# Antibody replacements at the strand surface of a DUF721 protein

The antibody Fv covers a surface of β-strands and adjoining loops on a DUF721 domain-containing protein from Nitrospirota, where charged residues lie among hydrophobic and small polar side chains. All structures and binding outcomes described here are computed, and none has been measured.

Target sequence: MKTSLRVNSSDIPLNVFTQEYIANVLFGIVRSFGPDAKEINLIIDAGILSIGTDRGPLKLRKDFSRQLIHNTIKGMLSPLKGVLWLENITISSRKTHKQAAVGDRK

Starting heavy and light variable domains: VH: QVQLVQSGAEVKKPGASVKVSCKASGFNLTELVIHWVRQAPGQRLEWMGWINFNSGKTIYDAKFQGRVTITRDTSASTAYMELSSLRSEDTAVYYCARKDADINTFDVWGQGTLVTVSS VL: DIVMTQSPDSLAVSLGERATINCKSSQSLSLSFGELSPLAWYQQKPGQPPKLLIYWASYRASGVPDRFSGSGSGTDFTLTISSLQAEDVAVYYCKQFLYPYTFGGGTKVEIK

Predicted complex (target, then binder):
């Protein structure tokens, strides 16, 4: 799995472990709403979270669900160096065919 | 039914300021973010900044930093955009817009406010 | 800032024919690759605000006719009008919604 991160107009370099960690979190979140997605774009902008997938935009109708995801993302990113304020966040994660057999780590 | 209704057209001299209002109806104000976008005649749309209605927090595009001030009055459900030190290049239609969280772009627009800057 | 470049600046198309509008970003809108990009298309008629047509590169907004379709990924995006109607005469803009937001220069579509 691969992940790219942009914060406040800056691309944030991520090592392979961090890319996979973030990707697993994002795909777990999306799977909880049903789609078997291969690609996720998560955007937090002006305090508003949106999620697009290759299976369509994710409709987050419950305020609790939106806040839960928002806080999960901010908590996950807060330890990263060079991220002083989390105003505009874009996370893109995708499955690769090289990672199709990651195994059943449950 | 949601809508954004803007104040009327304005004519200004160079060096003056203009303040455009945007009244929001039918929105949940705790989730409302109002963006401001302008369009000079025959030119592309230009994003200027946003305000979160709930927190009052603002972000401005670098091109307008120092000249633009975006505010809101929660009791009036109204956002304001003020642009100072006006120049002829600021002649444009000014729009307010709401960004929808699920589609992640502007789906509701105000009718636009023409601001003309002439000597 | 991500620069959005549209082509052509204008085009004339016969009624019922296909119109194709291109939009190119100065950097990839999907940070790795992706069929789902944070890109929208707007239609604007004289004296009116923009109207949303396409979001997330390929999804039609509510009430938008099936003749409008969006495609593309990475840096290259296309709006297609499969059978041009008289009411489709307008200027079309692409917009990316990564911070900070930027619009394309527009493509004016006319009846030939």
């Amino acid at each position: 799995m691969k992940t790219s991160l942009r914060v406040n107009s800056s691309d944030i370099p991520l090592n392979v472990f961090t890319q996979e960690y973030i990707a697993n979190v994002l795909f777990g979140i999306v799977r909880s709403f049903g789609p078997d997605a291969k690609e996720i774009n998560l955007i937090i902008d002006a305090g508003i979270l949106s999620i697009g997938t290759d299976r369509g935009p994710l409709k987050l109708r419950k305020d609790f669900s939106r806040q839960l995801i928002h806080n999960t993302i901010k908590g996950m990113l807060s330890p990263l160096k060079g991220v002083l304020w989390l105003e505009n966040i874009t996370i893109s994660s995708r499955k690769t065919h090289k990672q199709a057999a990651v195994g059943d780590r449950k | 039914q949601v809508q954004l209704v803007q104040s009327g057209a304005e004519v200004k001299k160079p060096g003056a300021s203009v303040k455009v209002s945007c009244k929001a109806s039918g929105f949940n104000l705790t989730e409302l973010v109002i963006h401001w976008v302008r369009q000079a005649p025959g030119q592309r749309l230009e994003w200027m900044g946003w305000i979160n209605f709930n927190s009052g927090k603002t972000i401005y595009d670098a091109k307008f930093q120092g000249r633009v001030t975006i505010t809101r009055d929660t009791s009036a459900s109204t956002a304001y955009m003020e642009l100072s030190s006006l120049r002829s290049e600021d002649t444009a239609v000014y729009y307010c817009a709401r960004k929808d969280a699920d589609i992640n772009t502007f789906d509701v627009w105000g009718q636009g406010t023409l601001v003309t800057v002439s000597s | 800032d991500i620069v959005m470049t549209q082509s052509p600046d204008s085009l004339a198309v016969s009624l019922g024919e296909r119109a194709t509008i291109n939009c190119k970003s100065s950097q990839s809108l999907s940070l790795s690759f992706g069929e789902l990009s944070p890109l929208a298309w707007y239609q604007q008629k004289p004296g009116q605000p923009p109207k949303l047509l396409i979001y997330w590169a390929s999804y039609r907004a509510s009430g938008v006719p099936d003749r409008f379709s969006g495609s593309g990924s990475g840096t290259d995006f296309t709006l297609t009008i499969s059978s041009l109607q008289a009411e489709d005469v307008a200027v079309y803009y692409c917009k990316q919604f990564l911070y900070p937001y930027t619009f394309g220069g527009g493509t004016k579509v006319e009846i030939k």

Numbering is sequential along each chain. Antibody residues are marked heavy or light, and unmarked residues belong to the target. Each variant is compared with the reference, the best design up to that point.

## The light CDR1 loop and the acidic residues E39 and E87

Light G34D is predicted to impair binding. The glycine only grazes target E39, and the variant cannot be placed reliably on the target. Charge repulsion or a loss of backbone freedom may be responsible.

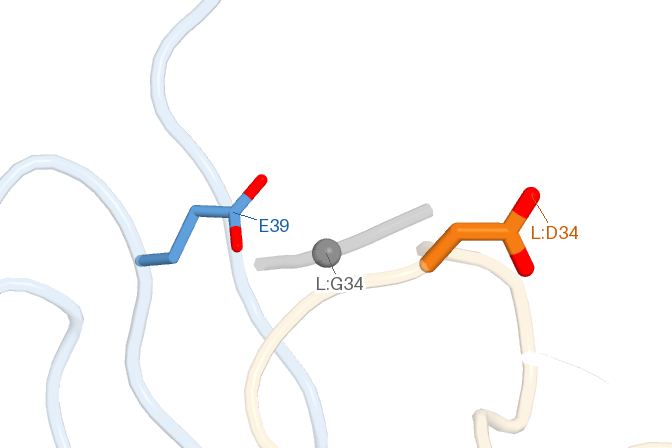
Light G34D beside target E39, with the old side chain in gray, the new one in orange and target residues in blue. In every panel, a dashed line is a polar contact in that particular model; a bond that most other predictions lack is treated as absent in the text.

Light L36M is predicted to improve binding and becomes the reference. Leucine lies against G52 and T53 and makes a backbone hydrogen bond to N41. Methionine gives up that bond but extends the packing to G56 and P57. Its flexible, unbranched side chain may better follow the target strand into the adjoining loop, although some neighboring contacts are lost.

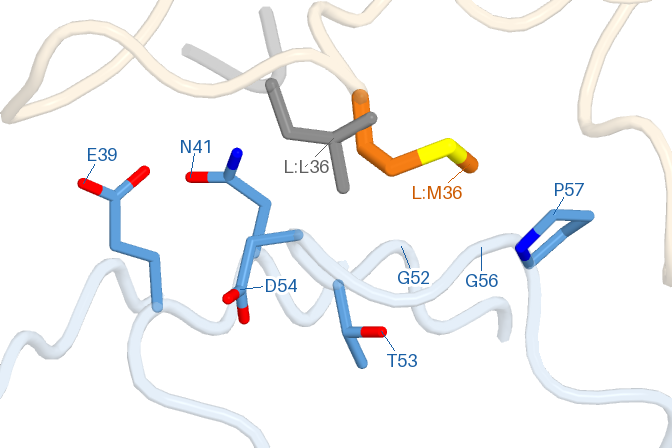
Light L36M with target N41, G52, T53, G56 and P57.

Heavy K57R, in CDR2, leaves predicted binding about the same, so lysine stays. Arginine preserves the salt bridge to E87 without lysine's packing there, suggesting that either positive side chain serves.

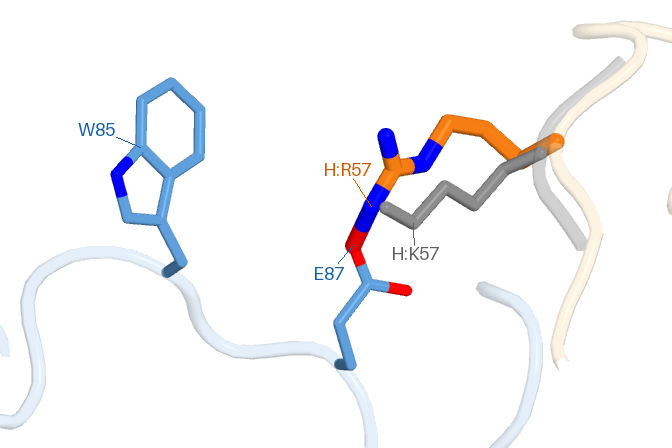
Heavy K57R near target W85 and E87.

With light G34K, predicted binding is weaker. The backbone hydrogen bond that glycine now makes to E39 survives, but light S32 stops packing against that glutamate. Since both charges fare poorly here, the loop probably depends on glycine's small size or flexibility.

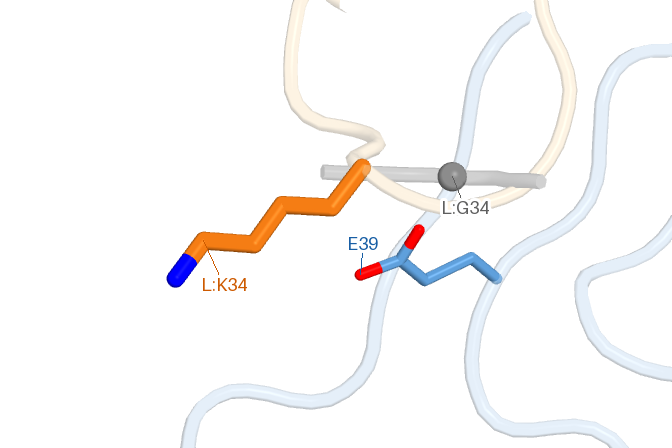
Light G34K beside target E39.

## The light CDR1 and CDR3 loops along the strands

Light G34M + light P100M is expected to hurt binding severely. In the reference, the glycine bonds to E39 and the CDR3 proline just reaches S9, whereas the variant has no dependable binding geometry. Both original residues can shape a loop, so either replacement could be responsible.

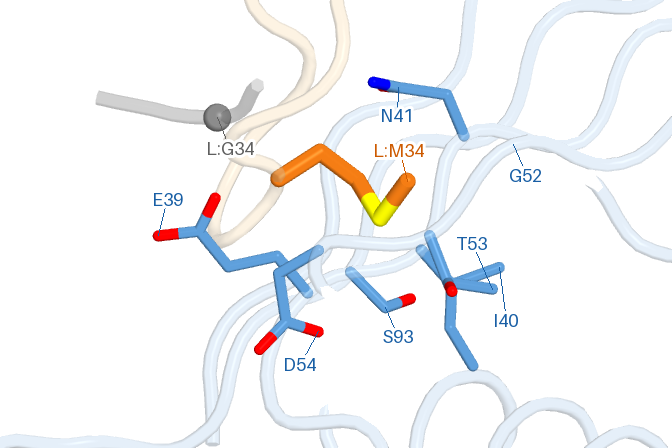
Light G34M, laid onto the earlier design's pose, with target E39, N41, T53 and D54.

Heavy E31S + light G34F + light Y99L is predicted to be harmful. Serine removes a negative charge near D63, and phenylalanine packs against E39 in place of glycine's backbone bond. Leucine exchanges tyrosine's contacts with N8 and S9 for packing on D45 and a backbone bond to N88. Heavy N52 also loses its bond to A46. The result fits a preference for light G34 but does not isolate it.

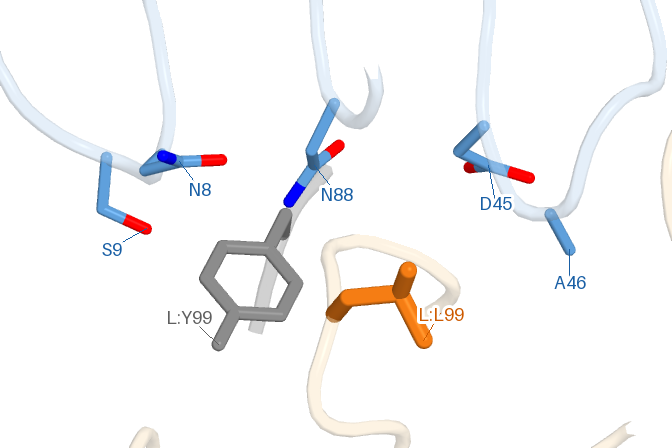
Light Y99L among target N8, S9, D45, A46 and N88.

Predicted binding is weaker for light S30M + light P38A. The serine originally skims N41 and the proline rests on I43. The variant's placement is too uncertain for contacts to explain the decline.

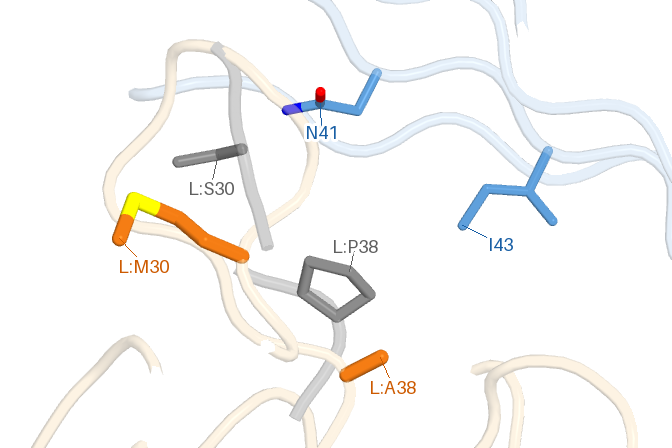
Light P38A and light S30M with target N41 and I43.

Light F33V is predicted to be harmless, but offers no gain and is not kept. Both side chains make only marginal contact with E39, which may explain the tolerance in this reference.

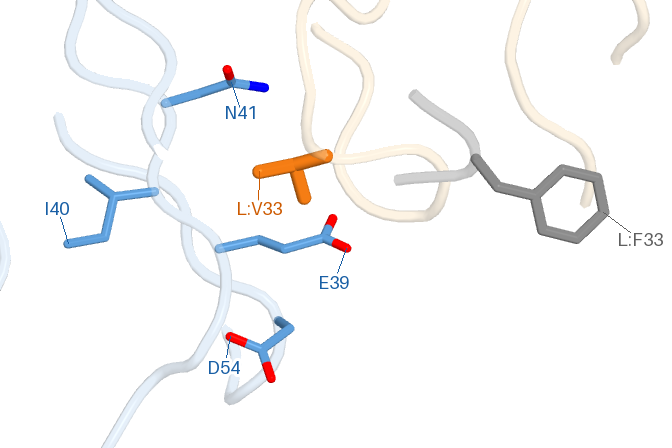
Light F33V near target E39, I40, N41 and D54, with the old binder laid onto the new pose.

## The helix at D63 and the strands around I43

Heavy E31N + light S32G makes little difference to predicted binding and is set aside. Asparagine turns a like-charge encounter with D63 into a hydrogen bond, while glycine gives up serine's bond and packing with E39. Heavy N104 also loses its hold on S50, so gains and losses may cancel.

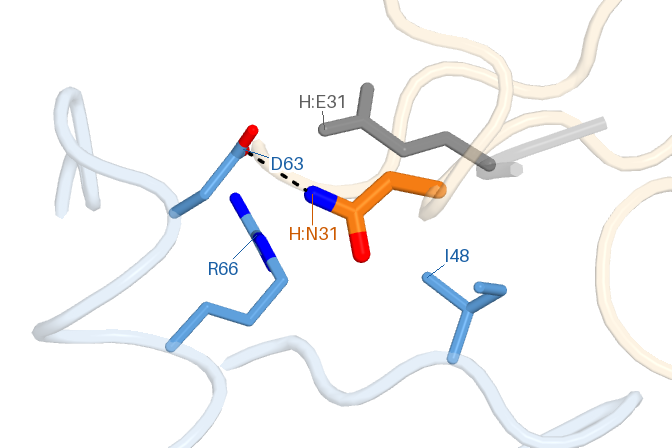
Heavy E31N with target I48, D63 and R66.

Light W56F, in CDR2, is expected to hurt binding. Tryptophan spans N41, I43, I51 and G52, and no reliable complex emerges with phenylalanine. The smaller ring plausibly covers too little of these strands.

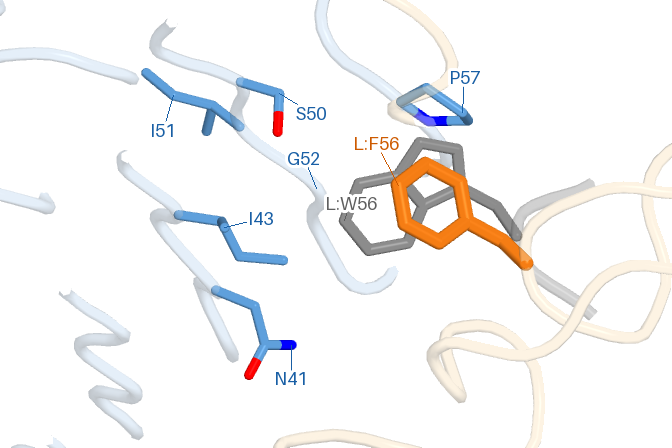
Light W56F with target N41, I43, I51, G52 and P57.

Predicted binding is much stronger with heavy K99R + light S32E + light P38F, which becomes the reference. Arginine keeps lysine's salt bridge to D45 and adds packing and a hydrogen bond to that residue's backbone. Phenylalanine extends proline's contact with I43 to N41 and T90. Glutamate loses serine's contacts with E39 and only brushes S4. The contacts point to arginine's broad hydrogen-bonding group and the aromatic ring as likely contributors, but none of the replacements is tested alone.

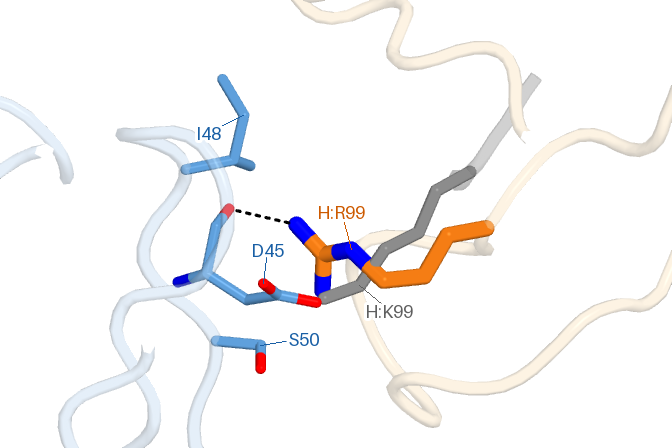
Heavy K99R with target D45, I48 and S50.

## The P57 loop and the N-terminal strand

Heavy D102E + light F38M is predicted to impair binding. Glutamate still lies against target K59, and methionine meets the same N41, I43 and T90 as phenylalanine. Apart from heavy I103 leaving P57, the contacts offer little explanation.

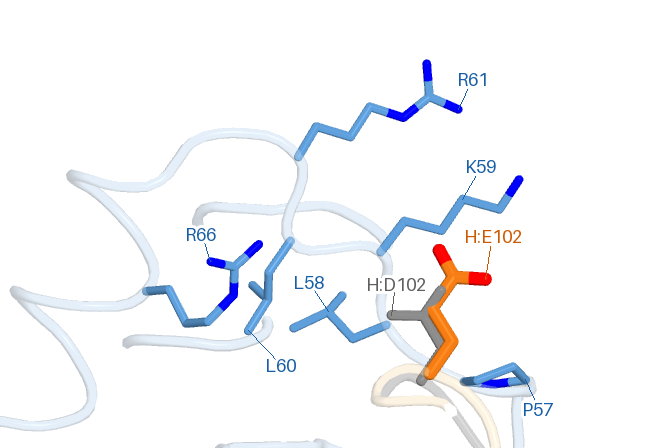
Heavy D102E near target P57, K59, R61 and R66.

Heavy N52Q + light L31F is predicted to be very harmful. Glutamine retains asparagine's hydrogen bond to the backbone of A46. Leucine, however, nestles among S4, L5, R6, T90 and S92, whereas phenylalanine packs only against N41. Light F33 also loses the contacts it has by now formed with K2 and S4. The ring may be too bulky for the leucine site, though an effect of the heavy replacement cannot be excluded.

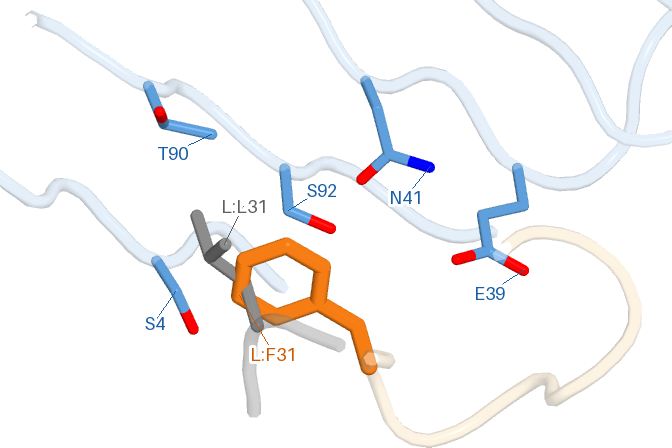
Light L31F with target S4, N41, T90 and S92, with the old binder laid onto the new pose.

## The CDR3 loops around D45

With heavy R99E + light M36R, predicted binding is weaker. Glutamate puts a negative charge beside D45, removing the salt bridge and the bond to its backbone. The light-chain arginine keeps a backbone bond to E39 but trades methionine's packing on E39, T53 and D54 for packing on N41 and a bond to the T53 backbone. Repulsion at D45 is a plausible cause, but cannot be separated from the altered packing.

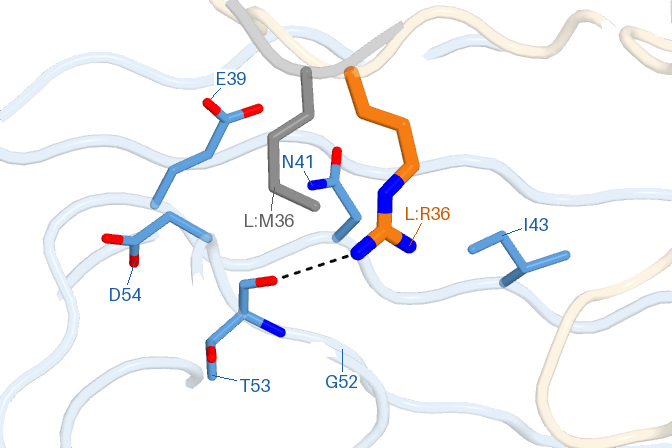
Light M36R with target E39, N41, T53 and D54.

Heavy A101P is predicted to be neutral, and the reference stands. Alanine and proline both sit at the fringe of I48, L49 and S50, apparently with little to gain or lose.

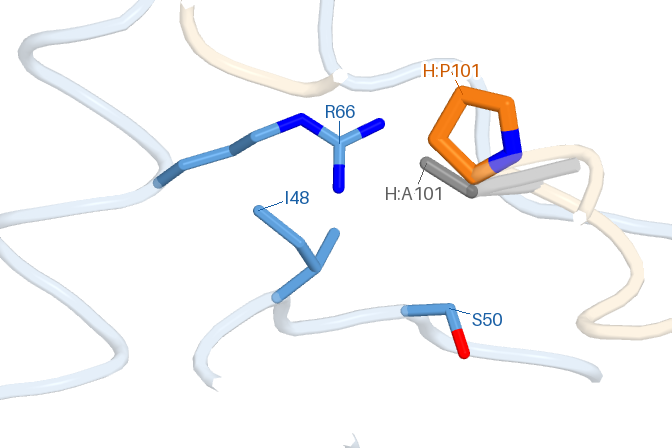
Heavy A101P near target I48, S50 and R66.

Heavy A101P + light Y101R is expected to help binding, and both replacements are kept. Proline again makes only glancing contacts, while arginine converts tyrosine's hydrogen bond with D45 into a salt bridge alongside that of heavy R99. Elsewhere, light Y99 gains a backbone bond to S9, and heavy E31 no longer sits close to D63. Because proline alone changes little, arginine probably drives the gain, though it may need the proline to do so.

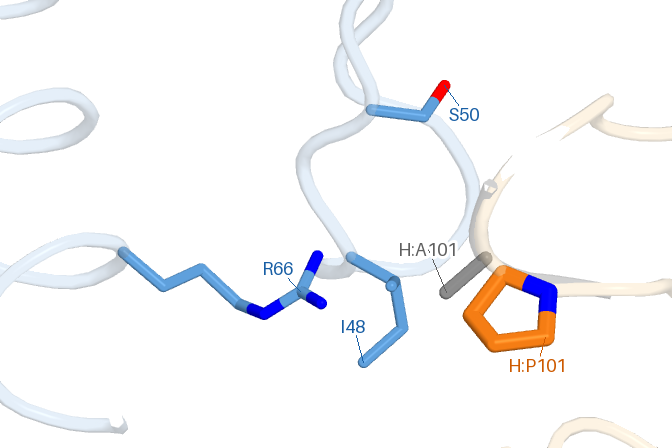
Heavy A101P in the paired variant, with target I48, S50 and R66.

## The interface as a whole

This last variant is the best overall, with predicted binding much stronger than at the start and a confidently modelled interface. It carries heavy K99R + heavy A101P + light S32E + light L36M + light P38F + light Y101R.

Final heavy and light variable domains: VH: QVQLVQSGAEVKKPGASVKVSCKASGFNLTELVIHWVRQAPGQRLEWMGWINFNSGKTIYDAKFQGRVTITRDTSASTAYMELSSLRSEDTAVYYCARRDPDINTFDVWGQGTLVTVSS VL: DIVMTQSPDSLAVSLGERATINCKSSQSLSLEFGEMSFLAWYQQKPGQPPKLLIYWASYRASGVPDRFSGSGSGTDFTLTISSLQAEDVAVYYCKQFLYPRTFGGGTKVEIK

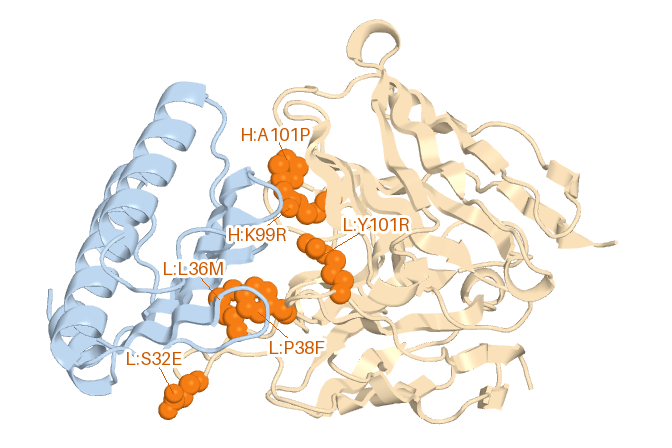
The final complex, with the target in pale blue, the binder in pale orange and side chains that differ from the start as orange spheres.

The predictions favor positive charge around target D45, supplied by arginines at heavy 99 and light 101, together with broad hydrophobic coverage of the strands. That coverage comes from leucine at light 31 against S4, L5, R6, T90 and S92, an aromatic ring at light 38 over N41, I43 and T90, flexible methionine at light 36 beside T53 and D54, and tryptophan at light 56 against G52, G56 and P57. Heavy V33, heavy W50 and heavy N52 complete the modelled site around A46.

The predictions argue against replacing glycine at light 34, even with a charge complementary to E39, and against shrinking light W56. With less certainty, because the evidence comes from combined replacements, they also disfavor a bulky ring at light 31, methionine in place of the ring at light 38, and an acidic side chain facing D45.